Variants of an antibody Fv modelled against a DUF4183 domain-containing protein

The target is a DUF4183 domain-containing protein from Bacillales.

Target sequence: MINTPKRLYVNLPGTTITTAYTVPALTTTIVKNIHIANNTSVVSTVTIHLVPFGQTAANSNKIIASYPVKPNDSISVDLSSVLHSGDTIQVSQGTASAISVYISGVECV

Starting Fv, numbered sequentially along each chain: VH: QVQLQESGPGLVKPSQTLSLTCSFSGFSLSSPEYAVGWIRQPSGKGLEWLAYIIYEDQKRYNPSLKSRLTISKDTSKNQVSLKITSVTAADTAVYFCARARHSIIDYWGQGTLVTVSS VL: DIQMTQSTSSLSASVGDRVTITCRASQRISRFLAWYQQKPGKAVKLLIYYASNLQSGVPSRFSGSGSGTDYTLTISSLQQEDFATYFCQQYDSRPLTFGQGTKLEIK

The predicted pose of the binder on its target:
């Protein structure tokens, strides 16, 4: 088994839920950290789902639910969440262009 | 229609390098949902996976054979190649290429027989 | 490594028979199990994935069941084209491993 530390996603999510990362074929991904920063002077929220293959984003797979991030502040969430091939990480924010998200993990091929 | 076809040398002498090519159609390795790999079957024996390759050139080899195997791809030609170095009679087998979608091997080629003989 | 065992290496049956082929894993594989059909000179065909899900284009006479370590492939009414070798395969963990096959022969 080959374990590769990897940057899974780095961007400003949209205000509608969209796919940040899809686990490749014959791969297991362990999500290790989600770092979230609010680049503005107003509170903004962040939502993150870990969506099993074949499902859509829903409350049943939401792991960060409209969490308020203080102005000019950041949070860091340590995880050991297992995703299988075809699973996705889906993200959104409450305010356009406010929140940046950096997701780190390991792809085990 | 998904199709895969193996091509190989038929006969290889001991200690030489065995080279195989899989040509496929109906999908592309430019998408992360697919992998292409190689599985072999010695006469009268079971199936043994050898290697697979994914869209960002990530690769996995059977640990028992890893030192002798090299898998590579040419995404623009829809081809995947396997090399096995230092072959012996134990490498005589039918070699299949196959596609995985996510975690499931869903399409196989017809196989190509490779015989290692003096 | 997870060893996959098909206890029957060959099985004789007649057209119209109900046939069951078994497969046992050396540890729990959480239904990450596929069944394949192999005929000489032809591409191997996926029949069943995730223990019981029928692959598109596979006749409904094929079905799969099982959990934990014990899995079965059933052909409800055997047809002429079903005489072949059948393999199970686990994809729960790497390395991927196959059963040794069960050859289904005409009686």
């Amino acid at each position: 088994m080959i374990n590769t530390p990897k940057r899974l996603y780095v961007n400003l999510p949209g205000t509608t839920i969209t796919t940040a990362y899809t686990v490749p074929a014959l791969t297991t991904t362990i999500v290790k950290n989600i770092h979230i920063a609010n680049n503005t002077s107003v509170v903004s929220t962040v939502t993150i789902h870990l969506v099993p293959f074949g499902q859509t984003a829903a409350n049943s797979n939401k792991i960060i639910a409209s969490y308020p991030v203080k102005p000019n502040d950041s949070i860091s969430v340590d995880l050991s969440s297992v995703l299988h091939s075809g699973d996705t990480i889906q993200v959104s924010q409450g305010t356009a262009s406010a929140i940046s998200v950096y997701i780190s993990g390991v792809e085990c091929v | 229609q998904v199709q895969l076809q193996e091509s190989g040398p038929g006969l290889v002498k001991p200690s030489q390098t065995l080279s195989l090519t899989c040509s496929f159609s109906g999908f592309s390795l430019s998408s992360p949902e697919y992998a292409v790999g190689w599985i072999r079957q010695p006469s009268g024996k079971g199936l043994e996976w050898l290697a697979y390759i994914i869209y960002e050139d990530q690769k996995r080899y059977n640990p028992s054979l890893k030192s002798r195997l090299t898998i590579s791809k040419d995404t623009s030609k829809n081809q995947v190649s396997l090399k096995i170095t230092s072959v012996t009679a134990a490498d005589t087998a039918v070699y299949f290429c196959a596609r995985a979608r996510h975690s499931i091997i869903d399409y196989w080629g017809q196989g190509t027989l490779v015989t290692v003989s003096s | 490594d997870i060893q996959m065992t098909q206890s029957t290496s060959s099985l004789s049956a007649s057209v119209g028979d109900r046939v069951t082929i078994t497969c046992r894993a050396s540890q729990r594989i959480s239904r990450f199990l596929a069944w394949y059909q192999q005929k000489p000179g032809k591409a191997v065909k996926l029949l069943i994935y995730y223990a019981s899900n029928l692959q598109s284009g596979v006749p409904s006479r094929f079905s799969g069941s099982g959990s934990g370590t014990d899995y079965t492939l059933t052909i409800s009414s055997l047809q002429q084209e079903d005489f072949a070798t059948y393999f199970c395969q686990q994809y729960d963990s790497r390395p991927l491993t196959f059963g040794q096959g069960t050859k289904l022969e005409i009686k």

All structures and binding effects described here are predicted by computation, and none has been measured.

Once heavy-chain Tyr34Ile is introduced, the predicted interaction with the target weakens sharply relative to the starting Fv, which serves as the initial reference. Tyr34, in CDR-H1, only grazes target Ala25, and the mutant cannot be placed reliably on the target. So slight a contact does not explain the loss, although the aromatic ring may help to shape the loop.

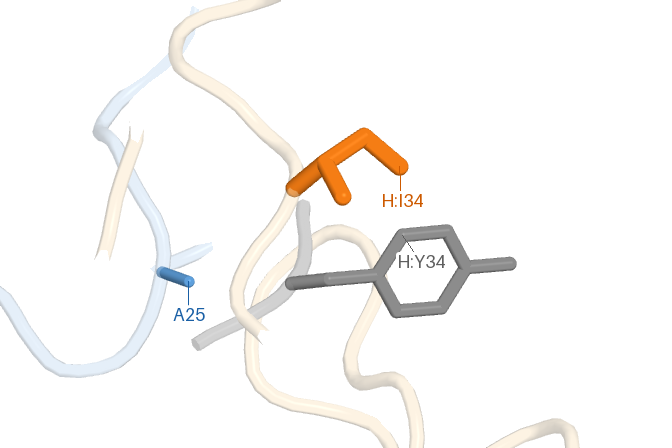
Heavy-chain Tyr34Ile near target Ala25, with the old side chain in gray, the new one in orange and the target in blue. Only one of the repeated predictions is pictured each time, with dashes for its possible hydrogen bonds; only those that persist from model to model count as bonds in the text.

The design bearing heavy-chain Tyr52Val is predicted to engage the target less tightly than the reference does. Tyr52, in CDR-H2, rests against target Leu26, whereas the valine design has no well-defined binding mode. Valine is hydrophobic but much shorter, and probably cannot cover the leucine as the ring does. Tyr52 is retained.

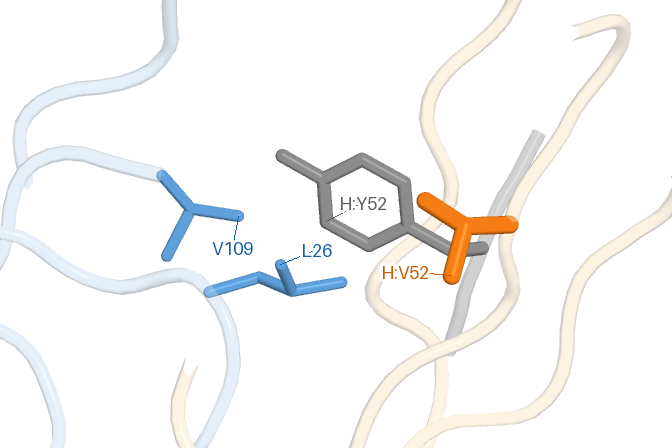
Heavy-chain Tyr52Val with target Leu26 and Val109.

The heavy-chain Ile54Trp variant's modelled grip on the target is far looser than before. Ile54 makes a nonpolar contact from CDR-H2 to target Val109, and with tryptophan no dependable complex emerges. The bulky indole may not fit a space that suits a compact aliphatic side chain. The reference is unchanged.

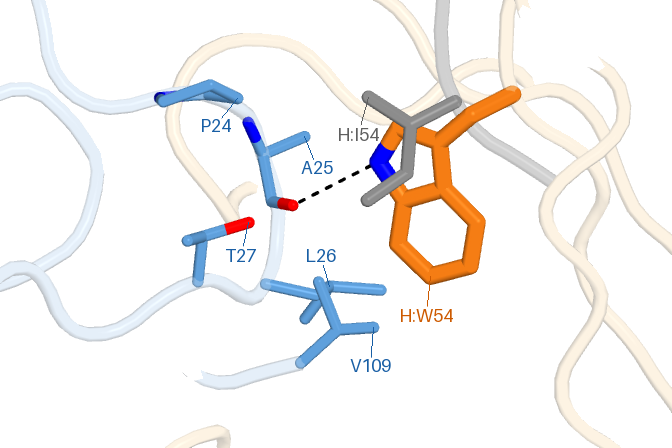
Heavy-chain Ile54Trp with target Pro24, Ala25, Leu26, Thr27 and Val109.

Consider heavy-chain Glu33Asp. It makes little difference to predicted binding. Glu33, in CDR-H1, brushes target Ala25, and aspartate lies just as lightly against target Thr22 and Ala25. The charge is conserved and neither side chain makes a substantial contact, which plausibly explains the tolerance. The mutation is not carried forward.

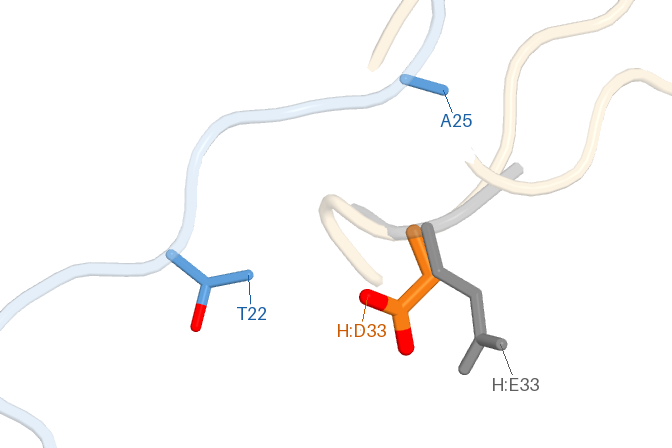
Heavy-chain Glu33Asp with target Thr22 and Ala25.

Once heavy-chain Pro32Asp is introduced, the computed interaction weakens greatly. Pro32, in CDR-H1, lies against target Pro24 and forms a main-chain hydrogen bond with target Ala25. The aspartate design finds no reliable orientation, possibly because a carboxylate is costly to strip of water beside these nonpolar residues. Proline stays.

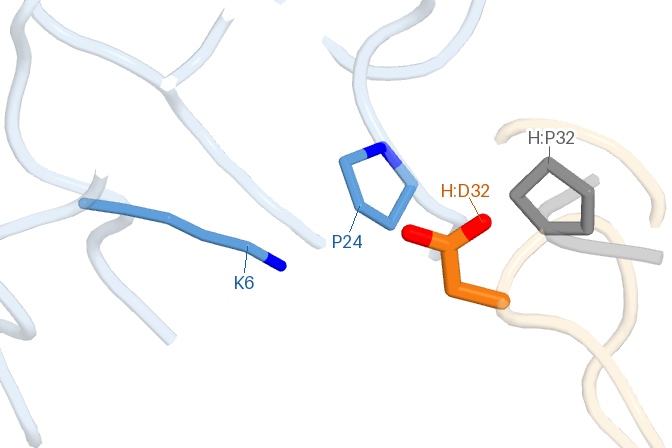
Heavy-chain Pro32Asp with target Lys6 and Pro24.

The design bearing heavy-chain Arg60Ile is predicted to engage the target more tightly than the reference does. Arg60, in CDR-H2, contacts target Met1 and Val109 and hydrogen bonds to the Val109 backbone. Isoleucine gives up Met1 and that bond, but touches both Leu26 and Val109. Heavy-chain Ile54 now also reaches target Leu26, and heavy-chain His102 gains a backbone hydrogen bond to target Ser85.

In exchange, heavy-chain Ala100 no longer meets target Leu26, and hydrogen bonds are lost from heavy-chain Gln58 to target Glu107 and from light-chain Arg94 to the backbone of target Cys108. Better hydrophobic enclosure of Leu26 and Val109 appears to outweigh these losses. This design becomes the reference.

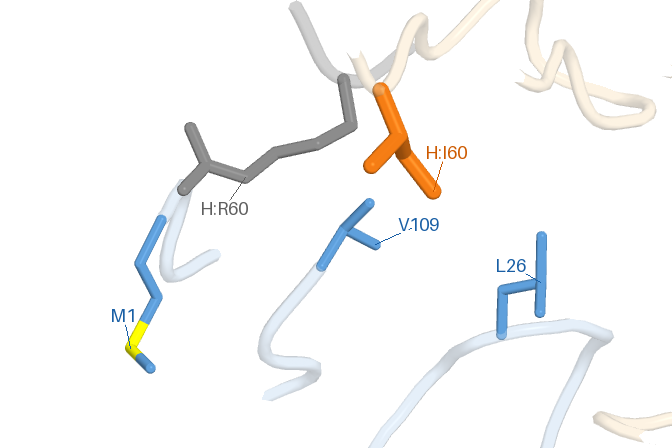
Heavy-chain Arg60Ile with target Met1, Leu26 and Val109.

The heavy-chain Pro32Ile variant's predicted grip is about as tight as before. In the current reference, Pro32 contributes only its main-chain hydrogen bond with target Ala25. Isoleucine preserves this bond and adds contact with target Pro24, while the salt bridge between heavy-chain Glu56 and target Lys6 disappears. The gain and loss may offset each other, and the mutation is not adopted.

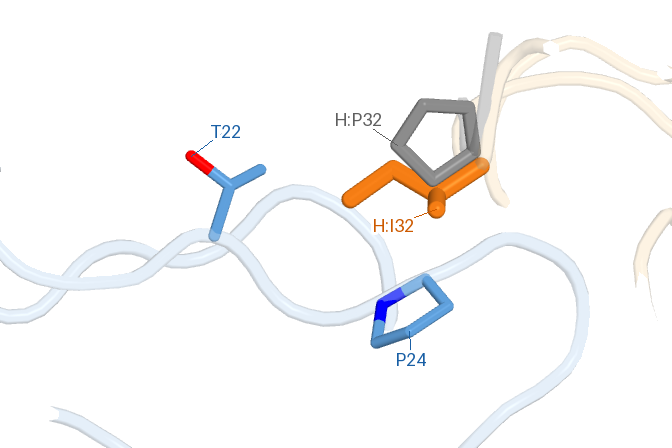
Heavy-chain Pro32Ile with target Thr22 and Pro24.

Consider heavy-chain Ile60Met together with heavy-chain Arg101Gly. The pair severely impairs predicted binding. In the reference, Ile60 sits against target Leu26 and Val109, and Arg101, in CDR-H3, skims target Phe53. The position of the double mutant on the target is uncertain. Flexible methionine may fit less snugly than isoleucine, and glycine may loosen CDR-H3, but their effects cannot be separated. Neither is kept.

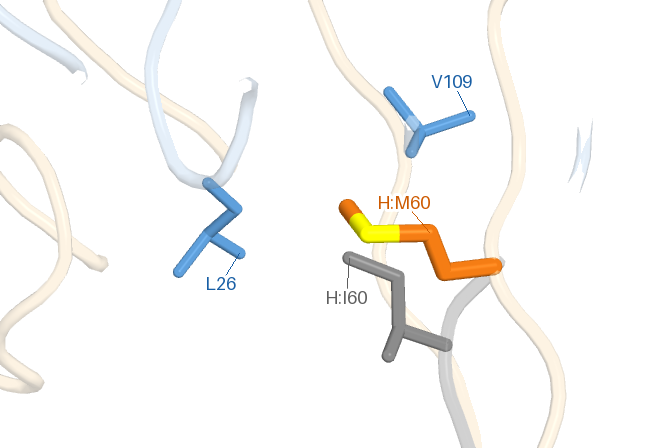
Heavy-chain Ile60Met with target Leu26 and Val109.

Once heavy-chain Ala35Met and Glu56Trp are introduced, the modelled interaction weakens drastically. Ala35, in CDR-H1, abuts target Leu26, while Glu56, in CDR-H2, pairs with target Lys6 but also lies near the like charge of target Glu107. No trustworthy complex is obtained for the variant. Both replacements add bulk and tryptophan cannot form the salt bridge, so either mutation could be responsible. The reference stands.

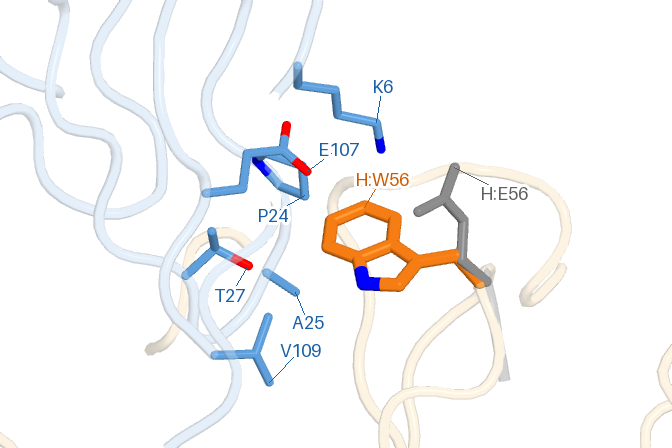
Heavy-chain Glu56Trp, with the variant laid onto the earlier design's pose, beside target Lys6, Pro24, Ala25, Thr27, Glu107 and Val109.

The design bearing heavy-chain His102Asn and Ser103Asn is expected to engage the target less tightly than the reference does. In CDR-H3, Asn102 keeps the histidine's main-chain hydrogen bond with target Leu26 and its contacts with target Ser85 and Gly86, but loses the contact with target Phe53 and the backbone hydrogen bond to Ser85. Asn103 forms its own hydrogen bond to Ser85, where serine only brushes Leu26 and Ser85. That bond may not compensate for the missing ring against Phe53, although neither mutation is tested alone. Both are set aside.

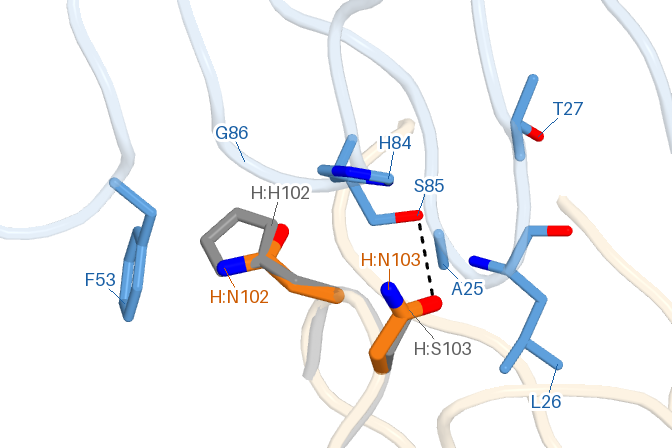
Heavy-chain His102Asn and Ser103Asn with target residues including Leu26, Phe53, Ser85 and Gly86.

The light-chain Arg94Leu variant's computed grip is much looser than before. In the current reference, Arg94 of CDR-L3 hydrogen bonds to the backbone of target Leu26. A leucine side chain cannot donate such a bond, which may be why the design has no settled binding mode. Arg94 is retained.

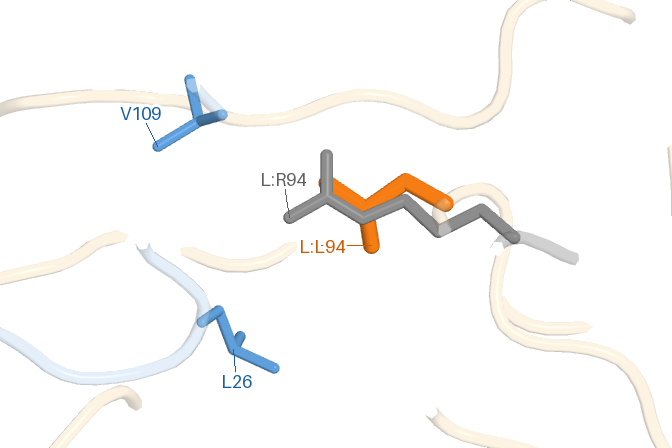
Light-chain Arg94Leu with target Leu26 and Val109.

Consider heavy-chain Glu56Asp together with heavy-chain Arg101Tyr. The pair improves predicted binding. The shorter Asp56 makes no persistent target contact, giving up both the salt bridge to Lys6 and the unfavorable proximity to Glu107. Tyr101 settles against target Phe53, which arginine hardly reaches, and heavy-chain His102 exchanges its backbone hydrogen bond to target Ser85 for a bond to the backbone of target Gly86. Aromatic packing and reduced repulsion are both plausible contributors, so neither mutation can be credited alone. Both join Ile60 in the new reference.

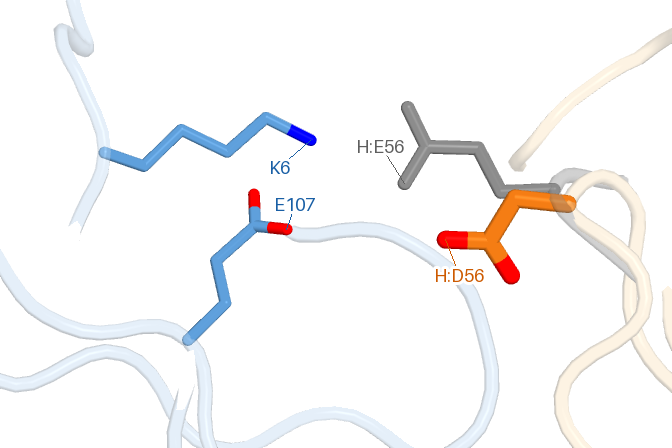
Heavy-chain Glu56Asp with target Lys6 and Glu107.

Once heavy-chain Pro32Ala is introduced, the predicted interaction persists essentially unaltered. Alanine makes the same main-chain hydrogen bond with target Ala25 as proline. Taken with the isoleucine and aspartate designs, this suggests that the position accepts nonpolar side chains of several sizes and does not depend on the proline ring. The reference keeps Pro32.

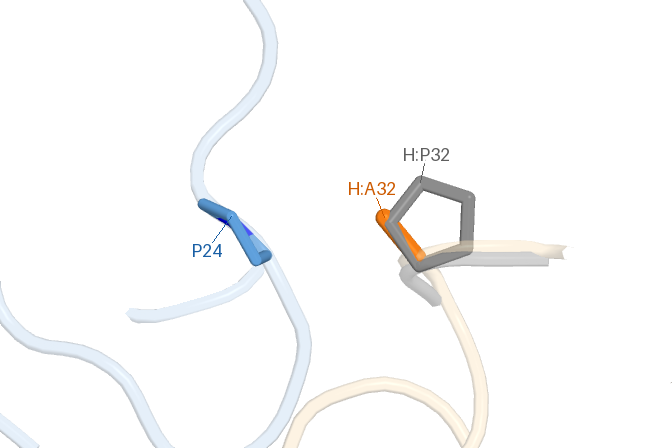
Heavy-chain Pro32Ala with target Pro24.

The design bearing heavy-chain Ala35Asn is predicted to engage the target far less tightly than the reference does. Ala35 lies directly against target Leu26, and the asparagine design cannot be positioned with confidence. A larger, polar amide is probably ill suited to this close hydrophobic contact. A size limit would also fit the earlier design containing Ala35Met. Alanine stays.

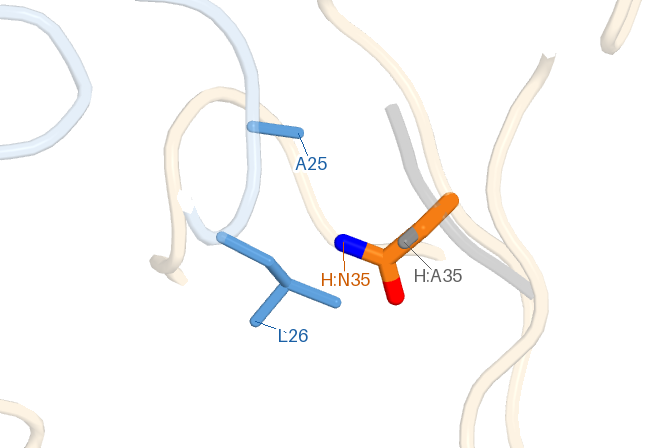
Heavy-chain Ala35Asn with target Ala25 and Leu26.

The heavy-chain Ile60Tyr variant's modelled grip is far looser than before. Ile60 contacts both target Leu26 and Val109, whereas tyrosine yields no convincing complex. The large, rigid phenol may crowd this site, and a preference for a compact, branched hydrophobe would be consistent with the arginine and methionine designs as well. Ile60 is retained.

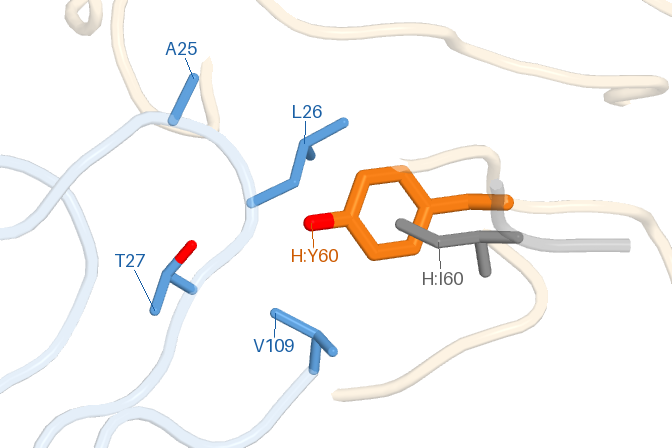
Heavy-chain Ile60Tyr with target Ala25, Leu26, Thr27 and Val109.

Consider heavy-chain His102Phe. It strengthens predicted binding. Phenylalanine preserves the main-chain hydrogen bond with target Leu26 and the contacts with target Phe53, Ser85 and Gly86. It loses the histidine's hydrogen bond to the Gly86 backbone but extends its packing to target Thr22, Val23 and Pro24. The larger, less polar ring seems to fill this site well enough to outweigh the lost bond, and the mutation is carried forward.

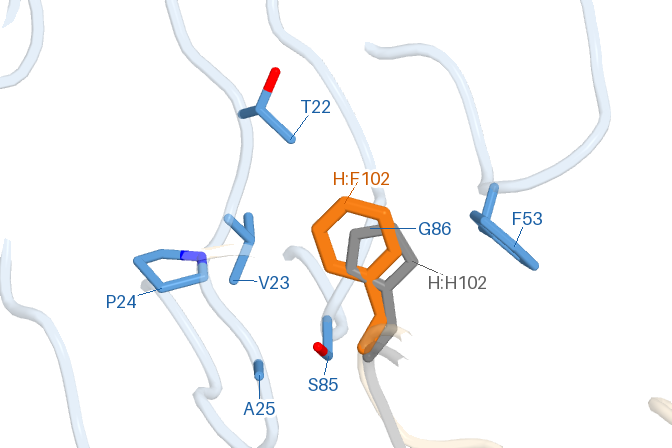
Heavy-chain His102Phe with target Thr22, Val23, Pro24, Ala25, Phe53, Ser85 and Gly86.

The best design of the series combines heavy-chain Glu56Asp, Arg60Ile, Arg101Tyr and His102Phe with an unchanged light chain. Its predicted binding is far better than that of the starting Fv, and its interface is modelled with confidence.

Final Fv: VH: QVQLQESGPGLVKPSQTLSLTCSFSGFSLSSPEYAVGWIRQPSGKGLEWLAYIIYDDQKIYNPSLKSRLTISKDTSKNQVSLKITSVTAADTAVYFCARAYFSIIDYWGQGTLVTVSS VL: DIQMTQSTSSLSASVGDRVTITCRASQRISRFLAWYQQKPGKAVKLLIYYASNLQSGVPSRFSGSGSGTDYTLTISSLQQEDFATYFCQQYDSRPLTFGQGTKLEIK

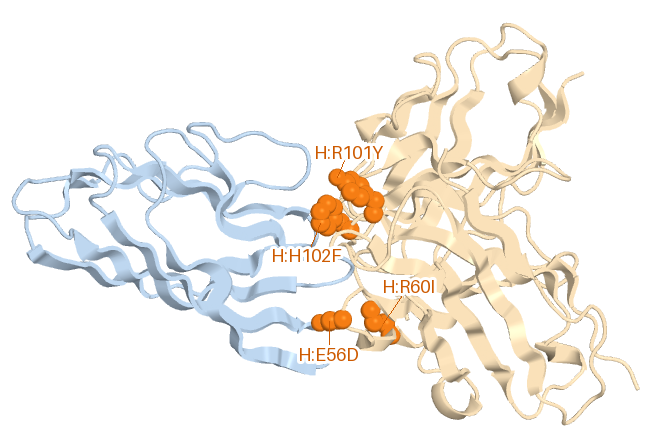
The whole final complex, with the target in pale blue, the binder in pale orange and the side chains that differ from the start as orange spheres.

The predictions favor a binder that surrounds target Leu26 and Val109 with closely fitted, largely nonpolar side chains. On the heavy chain, this means a small alanine at position 35, an aromatic tyrosine at 52 and branched isoleucines at 54 and 60, with Gln58 also resting on Val109. A second patch centers on target Phe53, which is contacted by heavy-chain Tyr101, Phe102 and Ile104 and by light-chain Tyr49. A nonpolar aromatic ring is favored at heavy-chain position 102, while Tyr101 is supported only in combination with Asp56. Heavy-chain Tyr55 and light-chain Phe32 add aromatic contacts with target Pro24 and His84, respectively.

The favored hydrogen bonds involve the target's backbone. The main chain of heavy-chain residue 32 pairs with target Ala25, and both the main chain of heavy-chain residue 102 and the side chain of light-chain Arg94 bond to target Leu26. Proline, alanine and isoleucine all serve at heavy-chain position 32, and either acidic residue serves at 33. The predictions argue against aspartate at heavy-chain position 32, a larger polar residue at 35 and bulky aromatics at 54 or 60. They likewise disfavor aliphatic replacements for heavy-chain Tyr34 and Tyr52 or for light-chain Arg94.